Interviewer: What is the target?

Designer: A Bacteroidota toxin of the RelE/ParE family, from a type II toxin-antitoxin system, possibly just one domain of it. The site is a mostly helical surface mixing acidic and hydrophobic side chains.

Interviewer: The target sequence is MELKIFWSQLAEDQLIDIFQAGVKIAKKIVTDIVDKTIDIDKNPKIGQTEELLKDRKQEFRYLVSSNYKIIYYINLETQRIVIANVFDTRQNPEKLSETK

The binder, a nanobody, starts as QVQLVESGGGLVQAGGSLRLSCAASGFTVSTKTMHWYRQAPGKEREWVAAIRRYGGSTHYADSVKGRFTISRDNAKNTVYLQMNSLKPEDTAVYYCNVLFLYNYGKIEFYWGQGTQVTVSA

Folding the sequences together gives this model.
Amino acid sequence: MELKIFWSQLAEDQLIDIFQAGVKIAKKIVTDIVDKTIDIDKNPKIGQTEELLKDRKQEFRYLVSSNYKIIYYINLETQRIVIANVFDTRQNPEKLSETK
Amino acid sequence: QVQLVESGGGLVQAGGSLRLSCAASGFTVSTKTMHWYRQAPGKEREWVAAIRRYGGSTHYADSVKGRFTISRDNAKNTVYLQMNSLKPEDTAVYYCNVLFLYNYGKIEFYWGQGTQVTVSA
Repeated sequence: MELKIFWSQLAEDQLIDIFQAGVKIAKKIVTDIVDKTIDIDKNPKIGQTEELLKDRKQEFRYLVSSNYKIIYYINLETQRIVIANVFDTRQNPEKLSETK
Repeated sequence: QVQLVESGGGLVQAGGSLRLSCAASGFTVSTKTMHWYRQAPGKEREWVAAIRRYGGSTHYADSVKGRFTISRDNAKNTVYLQMNSLKPEDTAVYYCNVLFLYNYGKIEFYWGQGTQVTVSA
């Protein structure tokens, strides 16, 4: 059984926003975030449960890369690992509620 | 094969205007966020502008807001950068860029060859 990585529109836009900080720094940050998601493919439950989203049906988990939480869940019906939010932890945690 | 080809650069006097083009092949530009970057001699490449996929919202670096406009012509699969009120500090090679996220988490950055913009005082 093969799970495919799927990037939500929110997560993809967040990667793009990182490039406003400068190409060299942004390339490293984005590469590190994407490389971290490979760990999810190999072990889908490797991430910690995201307590701020515990009321959601998706059962969100997260990994950390630099200042970012990589929020994801597993959709077995579509055989996808859904990257739902690349959340900059330097902002207000209440914005985590924008995760879909 | 993803390719990006910039054109429209040249020599212009301060206060003048240029329109850069980025012709894309191998993908549909409206399905990806497209960027312009620039690199002045001796400096790191810096982000200039972006146009988001589909809805086409636009974003600009502070140094170019109000002077530069990014746009897209989906029929020609081409992204433009209209540069008005040009200043000598806008002198740089301008690149268009797209980021692809593939399965396995692989990232590919595709760059054009660049087009030189020179703004004389």

How should I read what follows?

Designer: Every structure and change in binding here is computed, not measured. Numbering runs sequentially along each chain. Edits are to the nanobody, and each step is compared with the incumbent, the best design so far.

Interviewer: The first edit is R53D, in CDR2. What does Arg53 touch?

Designer: The starting design cannot be placed reliably, so its contacts are unknown. Predicted affinity falls with this charge reversal. The variant's placement is also uncertain, leaving no structural explanation.

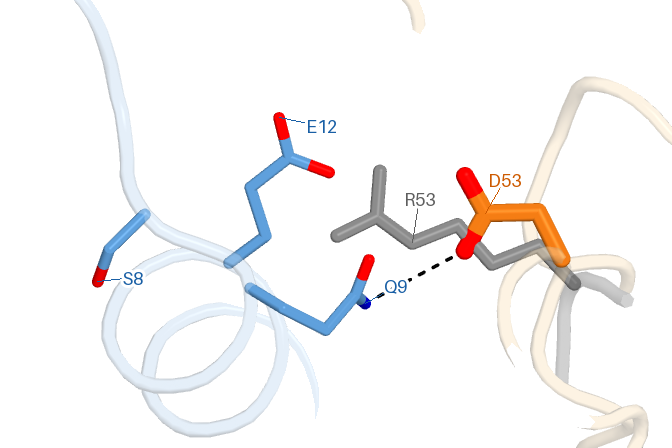
R53D near target Ser8, Gln9 and Glu12, with the old side chain gray, the new one orange and target residues blue. In every panel, a dashed line is a polar contact in that particular model; a bond that most other predictions lack is treated as absent in the text.

Interviewer: What about R53Y+L99A+Y104G, which also reaches into CDR3?

Designer: It is predicted to bind more weakly, again without a trustworthy pose. It removes a charge and shrinks two side chains, and those effects cannot be separated.

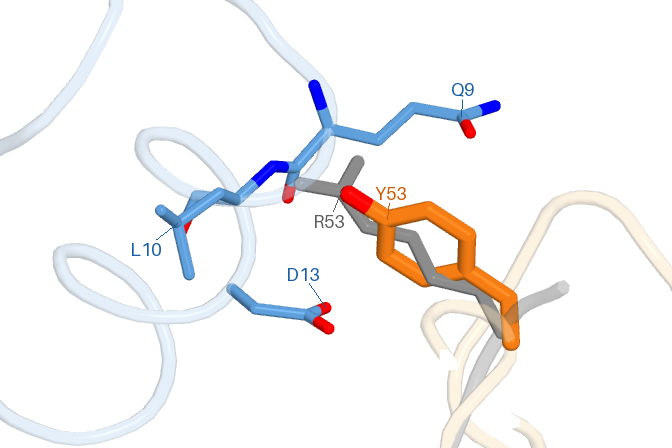
R53Y near target Gln9, Leu10 and Asp13, with the old binder superposed on the new pose.

Interviewer: And R53Y+G105D+I107F?

Designer: Predicted affinity is lower. Two aromatic rings and an acid leave the pose unresolved, so the cause is unclear.

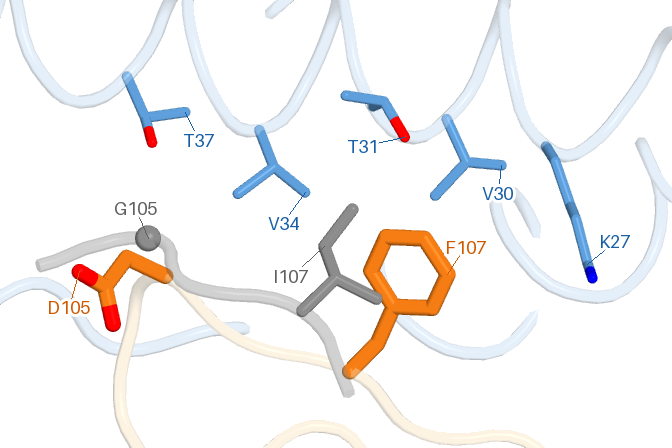
I107F and G105D with target Lys27, Val30, Thr31, Val34 and Thr37.

Interviewer: How does R52L+L101F+F109L fare?

Designer: Predicted affinity falls. CDR2 loses a positive charge while CDR3 redistributes its bulk, but there are no dependable contacts to interpret.

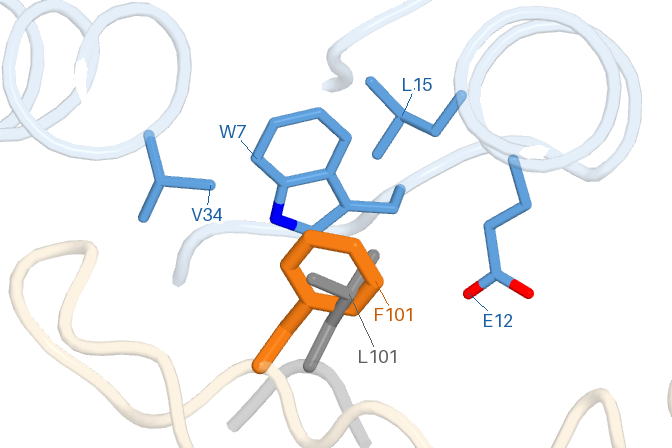
L101F with target Trp7, Glu12, Leu15 and Val34.

Interviewer: L99F+I107V enlarges one CDR3 side chain and trims another. What happens?

Designer: Predicted affinity is essentially unchanged, and the pose remains doubtful. The starting design stays the incumbent.

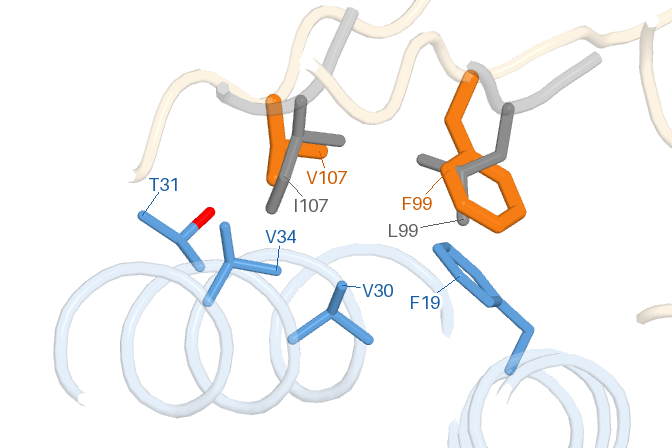
I107V and L99F with target Phe19, Val30, Thr31 and Val34.

Interviewer: What about R52Y+L99R?

Designer: This variant is predicted to bind more weakly. It effectively moves a positive charge from CDR2 to CDR3, with no reliable structure to show why that costs anything.

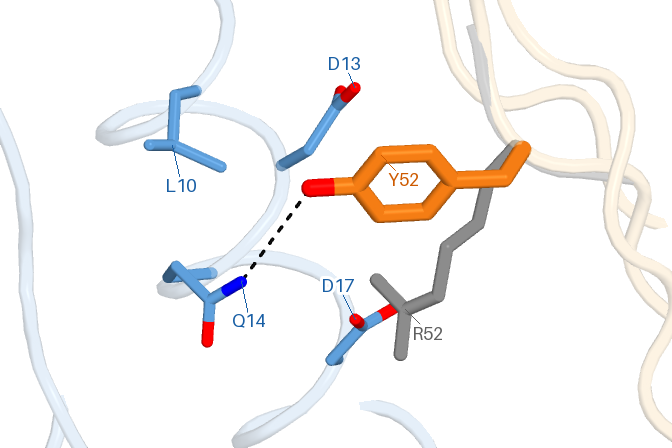
R52Y near target Leu10, Asp13, Gln14 and Asp17, with the old binder superposed on the new pose.

Interviewer: And Y54R+L99V, where the old contacts are likewise unknown?

Designer: Predicted affinity rises, making this the incumbent, and a credible pose emerges. Val99 rests against the target's Ile16 and Phe19, while Arg54 makes no lasting contact. A compact hydrophobic side chain may suit that patch, although Arg54 could help through longer-range attraction to the target's acids.

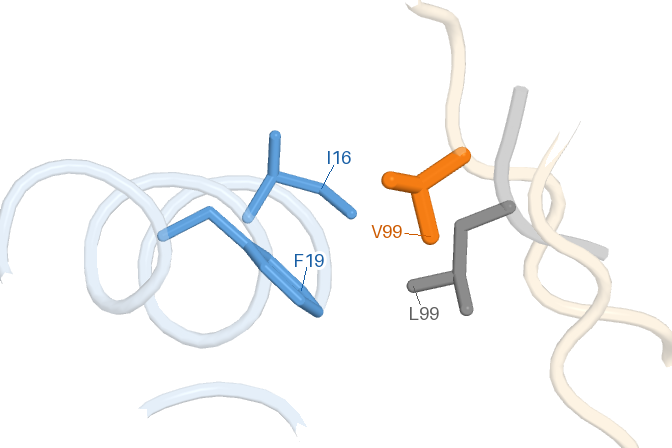
L99V with target Ile16 and Phe19.

Interviewer: Next is S57D+V99F+Y104R. Val99 has those hydrophobic contacts, but what of Ser57 and Tyr104?

Designer: Neither consistently reaches the target. Predicted affinity is lower, and the pose becomes uncertain. Phenylalanine might crowd the patch, but it was part of a neutral pair earlier, and the new acid could also be responsible.

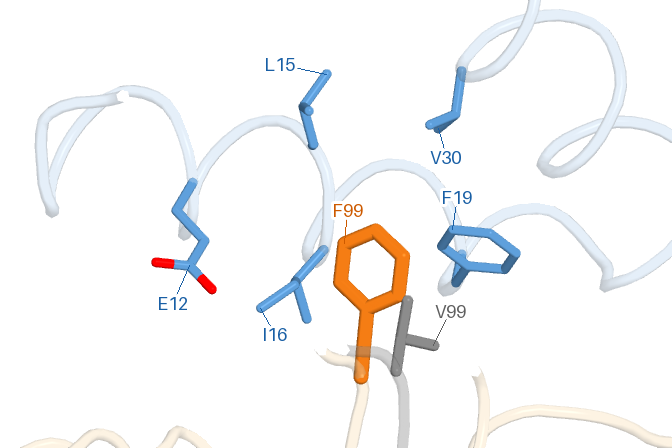
V99F with target Glu12, Leu15, Ile16, Phe19 and Val30.

Interviewer: What do the old residues touch in N103E+Y104R+I107L?

Designer: Asn103 grazes the target's Ile5 and Phe6, Tyr104 stays clear, and Ile107 lies against its Val30 and Val34. The variant is predicted to bind more tightly and becomes the incumbent. Glu103 has no persistent partner, Arg104 brushes Val34, and Leu107 keeps Val30. These contacts do not explain the gain.

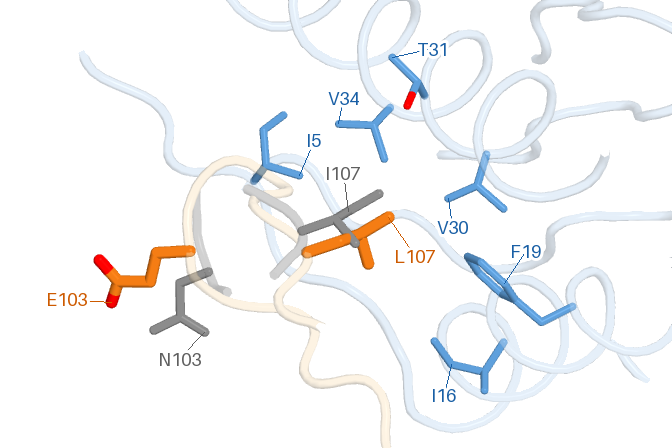
I107L and N103E with target Ile5, Ile16, Phe19, Val30, Thr31 and Val34.

Interviewer: What does R53Q+G105Y+L107V replace?

Designer: Arg53 now lies along the target's Gln9 and forms salt bridges with its Glu12 and Asp13. Gly105 skims target Trp7 and Val34, and Leu107 meets Val30. Predicted affinity falls sharply, and no dependable pose remains. Neutral glutamine cannot form salt bridges, and tyrosine may not fit where glycine did. Either could contribute.

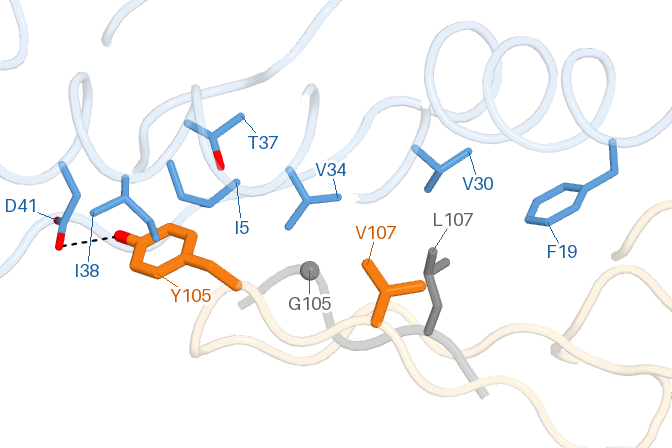
G105Y and L107V with target Ile5, Phe19, Val30, Val34, Thr37, Ile38 and Asp41.

Interviewer: What about S57R alone, given that Ser57 has no regular partner?

Designer: It is predicted to bind more weakly. Arg57 finds no partner either, so the contacts offer no reason. Simply adding positive charge to CDR2 is apparently not enough.

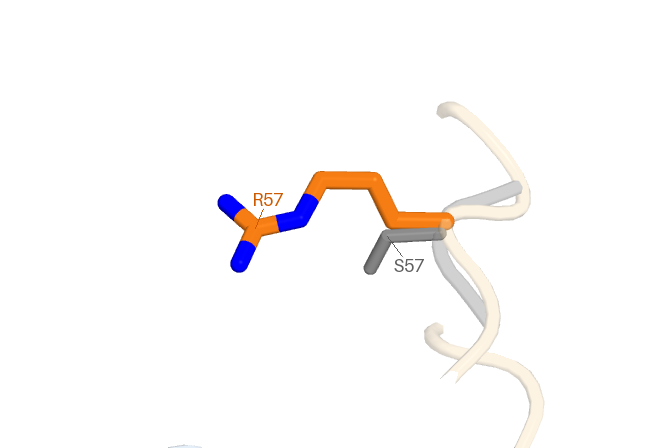
S57R, with no target residue near enough to draw.

Interviewer: K32T+T33L+L107N involves CDR1. What is there beforehand?

Designer: Lys32 forms a salt bridge with target Glu12, Thr33 sits against target Ile16, and Leu107 against Val30. Predicted affinity is lower, and the nanobody shifts. Thr32 loses contact, Leu33 reaches the target's Ile16 and Phe19, and Asn107 hydrogen bonds to its Thr31 while touching Val34.

Elsewhere, the nanobody's His35, Arg45 and Arg52 pick up target Phe19, Val23 and Gln9, respectively. But Arg52 loses its salt bridge to target Asp17, Arg53 leaves Gln9, and Tyr37 loses its hydrogen bond to the Phe19 backbone. The new contacts probably fail to repay those losses.

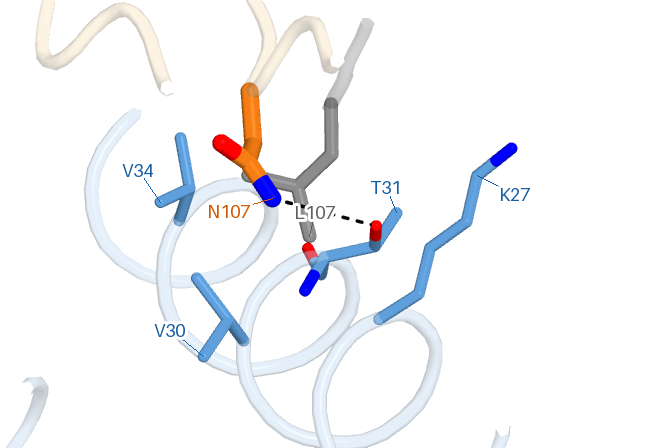
L107N with target Lys27, Val30, Thr31 and Val34, with the old binder superposed on the new pose.

Interviewer: R53L+G105K+L107F alters the arginine bridging target Glu12 and Asp13, the glycine near Trp7 and Val34, and the leucine on Val30. The result?

Designer: Predicted affinity is far lower, with no credible placement. Leucine offers the acids no countercharge, a plausible cause, though both CDR3 edits also add bulk.

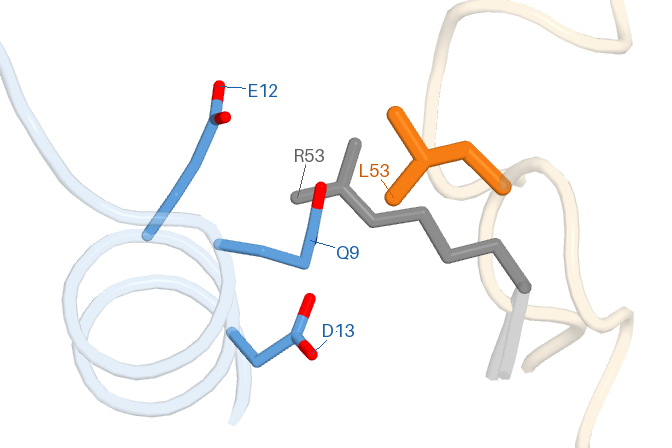
R53L with target Gln9, Glu12 and Asp13.

Interviewer: And R53M+R54P+F109V?

Designer: Besides Arg53 with its salt bridges, this replaces Arg54, which grazes target Gln9, and Phe109, which lies against target Phe19 and Lys27. It is predicted to bind much more weakly, and the pose is unreliable. Methionine is long but uncharged, proline constrains the backbone, and valine has little reach. Any of these might matter.

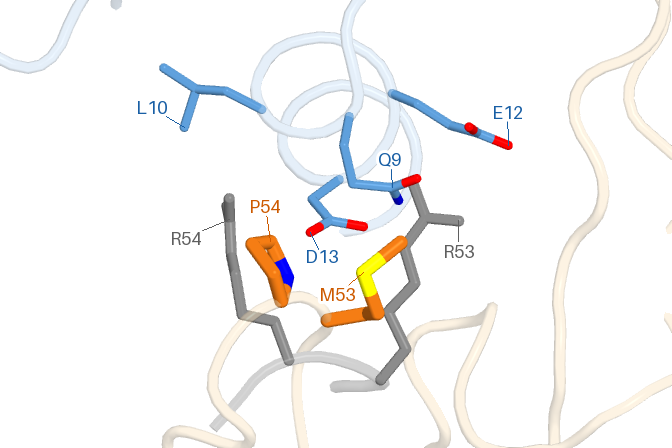
R53M and R54P with target Gln9, Leu10, Glu12 and Asp13.

Interviewer: What about F109L alone, at that contact with target Phe19 and Lys27?

Designer: Predicted affinity rises, and the edit is kept. Leu109 retains both partners, and the nanobody's Val99 regains a contact with Phe19 that had lapsed. The smaller side chain may let CDR3 settle more closely around that ring. This edit appeared in an earlier losing trio, which shows how a combination can hide a useful change.

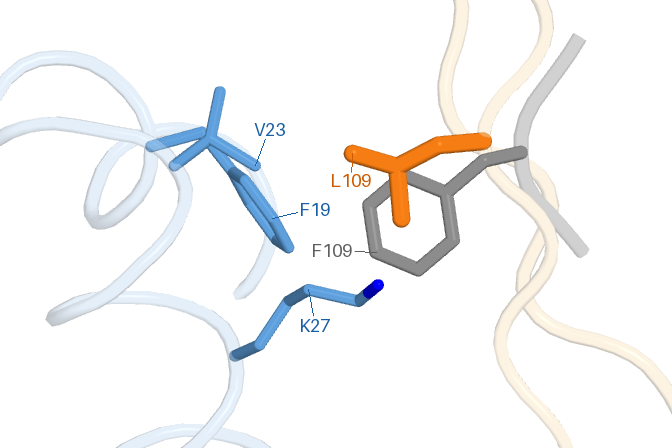
F109L with target Phe19, Val23 and Lys27.

Interviewer: What does T33N+R52L+K106P act on?

Designer: Thr33 touches target Ile16, Arg52 pairs with target Asp17, and Lys106 has no stable partner. Predicted affinity falls steeply, and the placement becomes doubtful. Losing the salt bridge is a likely contributor, and proline may distort CDR3.

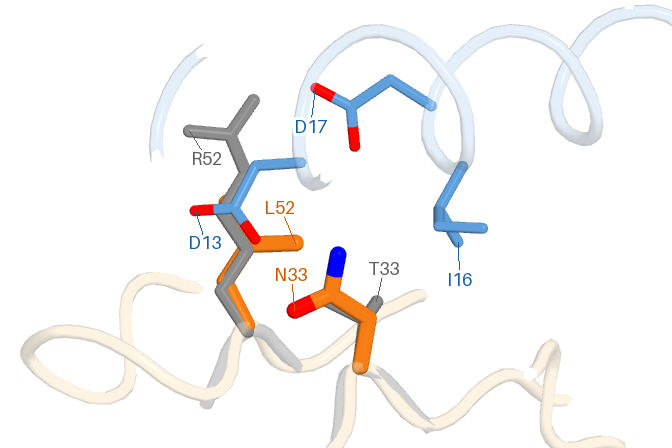
R52L and T33N with target Asp13, Ile16 and Asp17, with the variant superposed on the earlier design's pose.

Interviewer: And T33N+S57R+L107V?

Designer: Thr33 is still against target Ile16, Ser57 is free, and Leu107 now touches target Phe19 and Val30. The variant is predicted to bind more tightly and becomes the incumbent. Asn33 hydrogen bonds to target Asp13, Val107 keeps both hydrophobic partners, and Arg57 remains unengaged. An amide suits that acidic neighbor, and S57R alone was unfavorable earlier, so the other edits are likelier contributors, though neither is isolated.

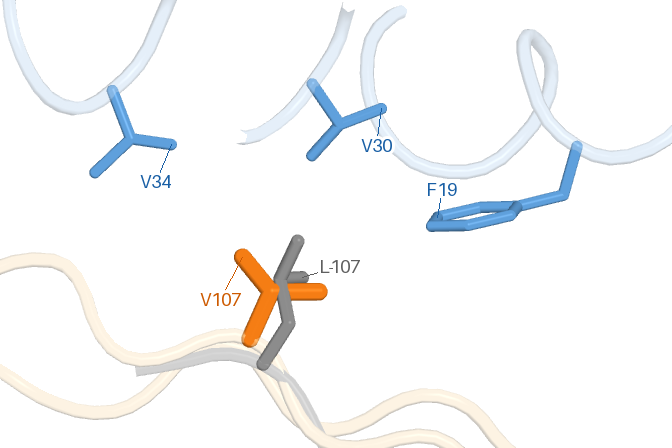
L107V with target Phe19, Val30 and Val34.

Interviewer: What about G105S+K106P+L109F?

Designer: Gly105 brushes target Val34, Lys106 is free, and Leu109 leans on target Phe19. Predicted affinity is much lower, and the pose can no longer be trusted. This reverses the favorable leucine edit, while losing glycine and adding proline may also restrict the loop's shape.

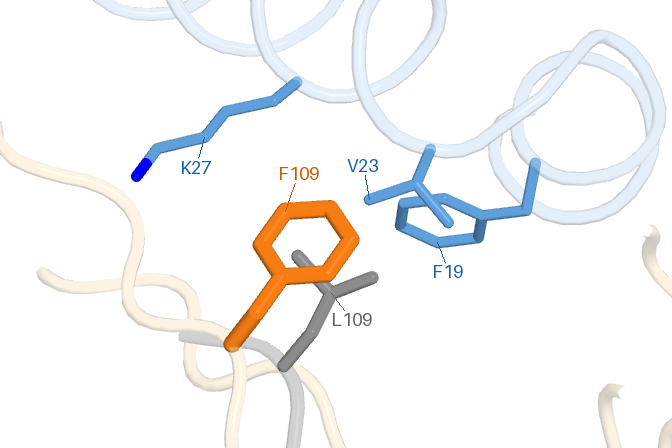
L109F with target Phe19, Val23 and Lys27.

Interviewer: Which design is best overall?

Designer: The one carrying T33N+Y54R+S57R+L99V+N103E+Y104R+I107V+F109L. Its predicted affinity is far higher than the start's, with moderate confidence in the interface. Its sequence is QVQLVESGGGLVQAGGSLRLSCAASGFTVSTKNMHWYRQAPGKEREWVAAIRRRGGRTHYADSVKGRFTISRDNAKNTVYLQMNSLKPEDTAVYYCNVVFLYERGKVELYWGQGTQVTVSA

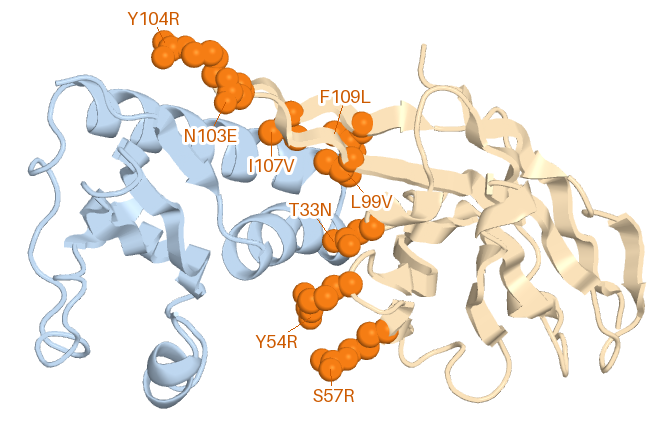
The final complex, with the target pale blue, the binder pale orange and side chains that differ from the start as orange spheres.

Interviewer: So what does this target want from a binder?

Designer: The predictions favor complementing two patches. At the acidic one, the nanobody's Arg53 bridges target Glu12 and Asp13, Arg52 pairs with Asp17, and Asn33 hydrogen bonds to Asp13.

At the hydrophobic one, they favor modest aliphatic side chains. The nanobody's Val99, Val107 and Leu109 surround target Phe19, with Val99 also reaching Ile16 and Val107 reaching Val30. Its Leu101 covers target Trp7, Glu12 and Leu15. Framework aromatics extend the interface: Tyr37 hydrogen bonds to the target's Phe19 backbone and joins Trp111 against Val23, while Trp47 meets Gln20.

The predictions disfavor phenylalanine in place of the binder's Leu109. They also argue against replacing its Arg52, Arg53 or Gly105, or putting proline at 54 or 106, although that evidence comes mostly from combined edits with uncertain poses.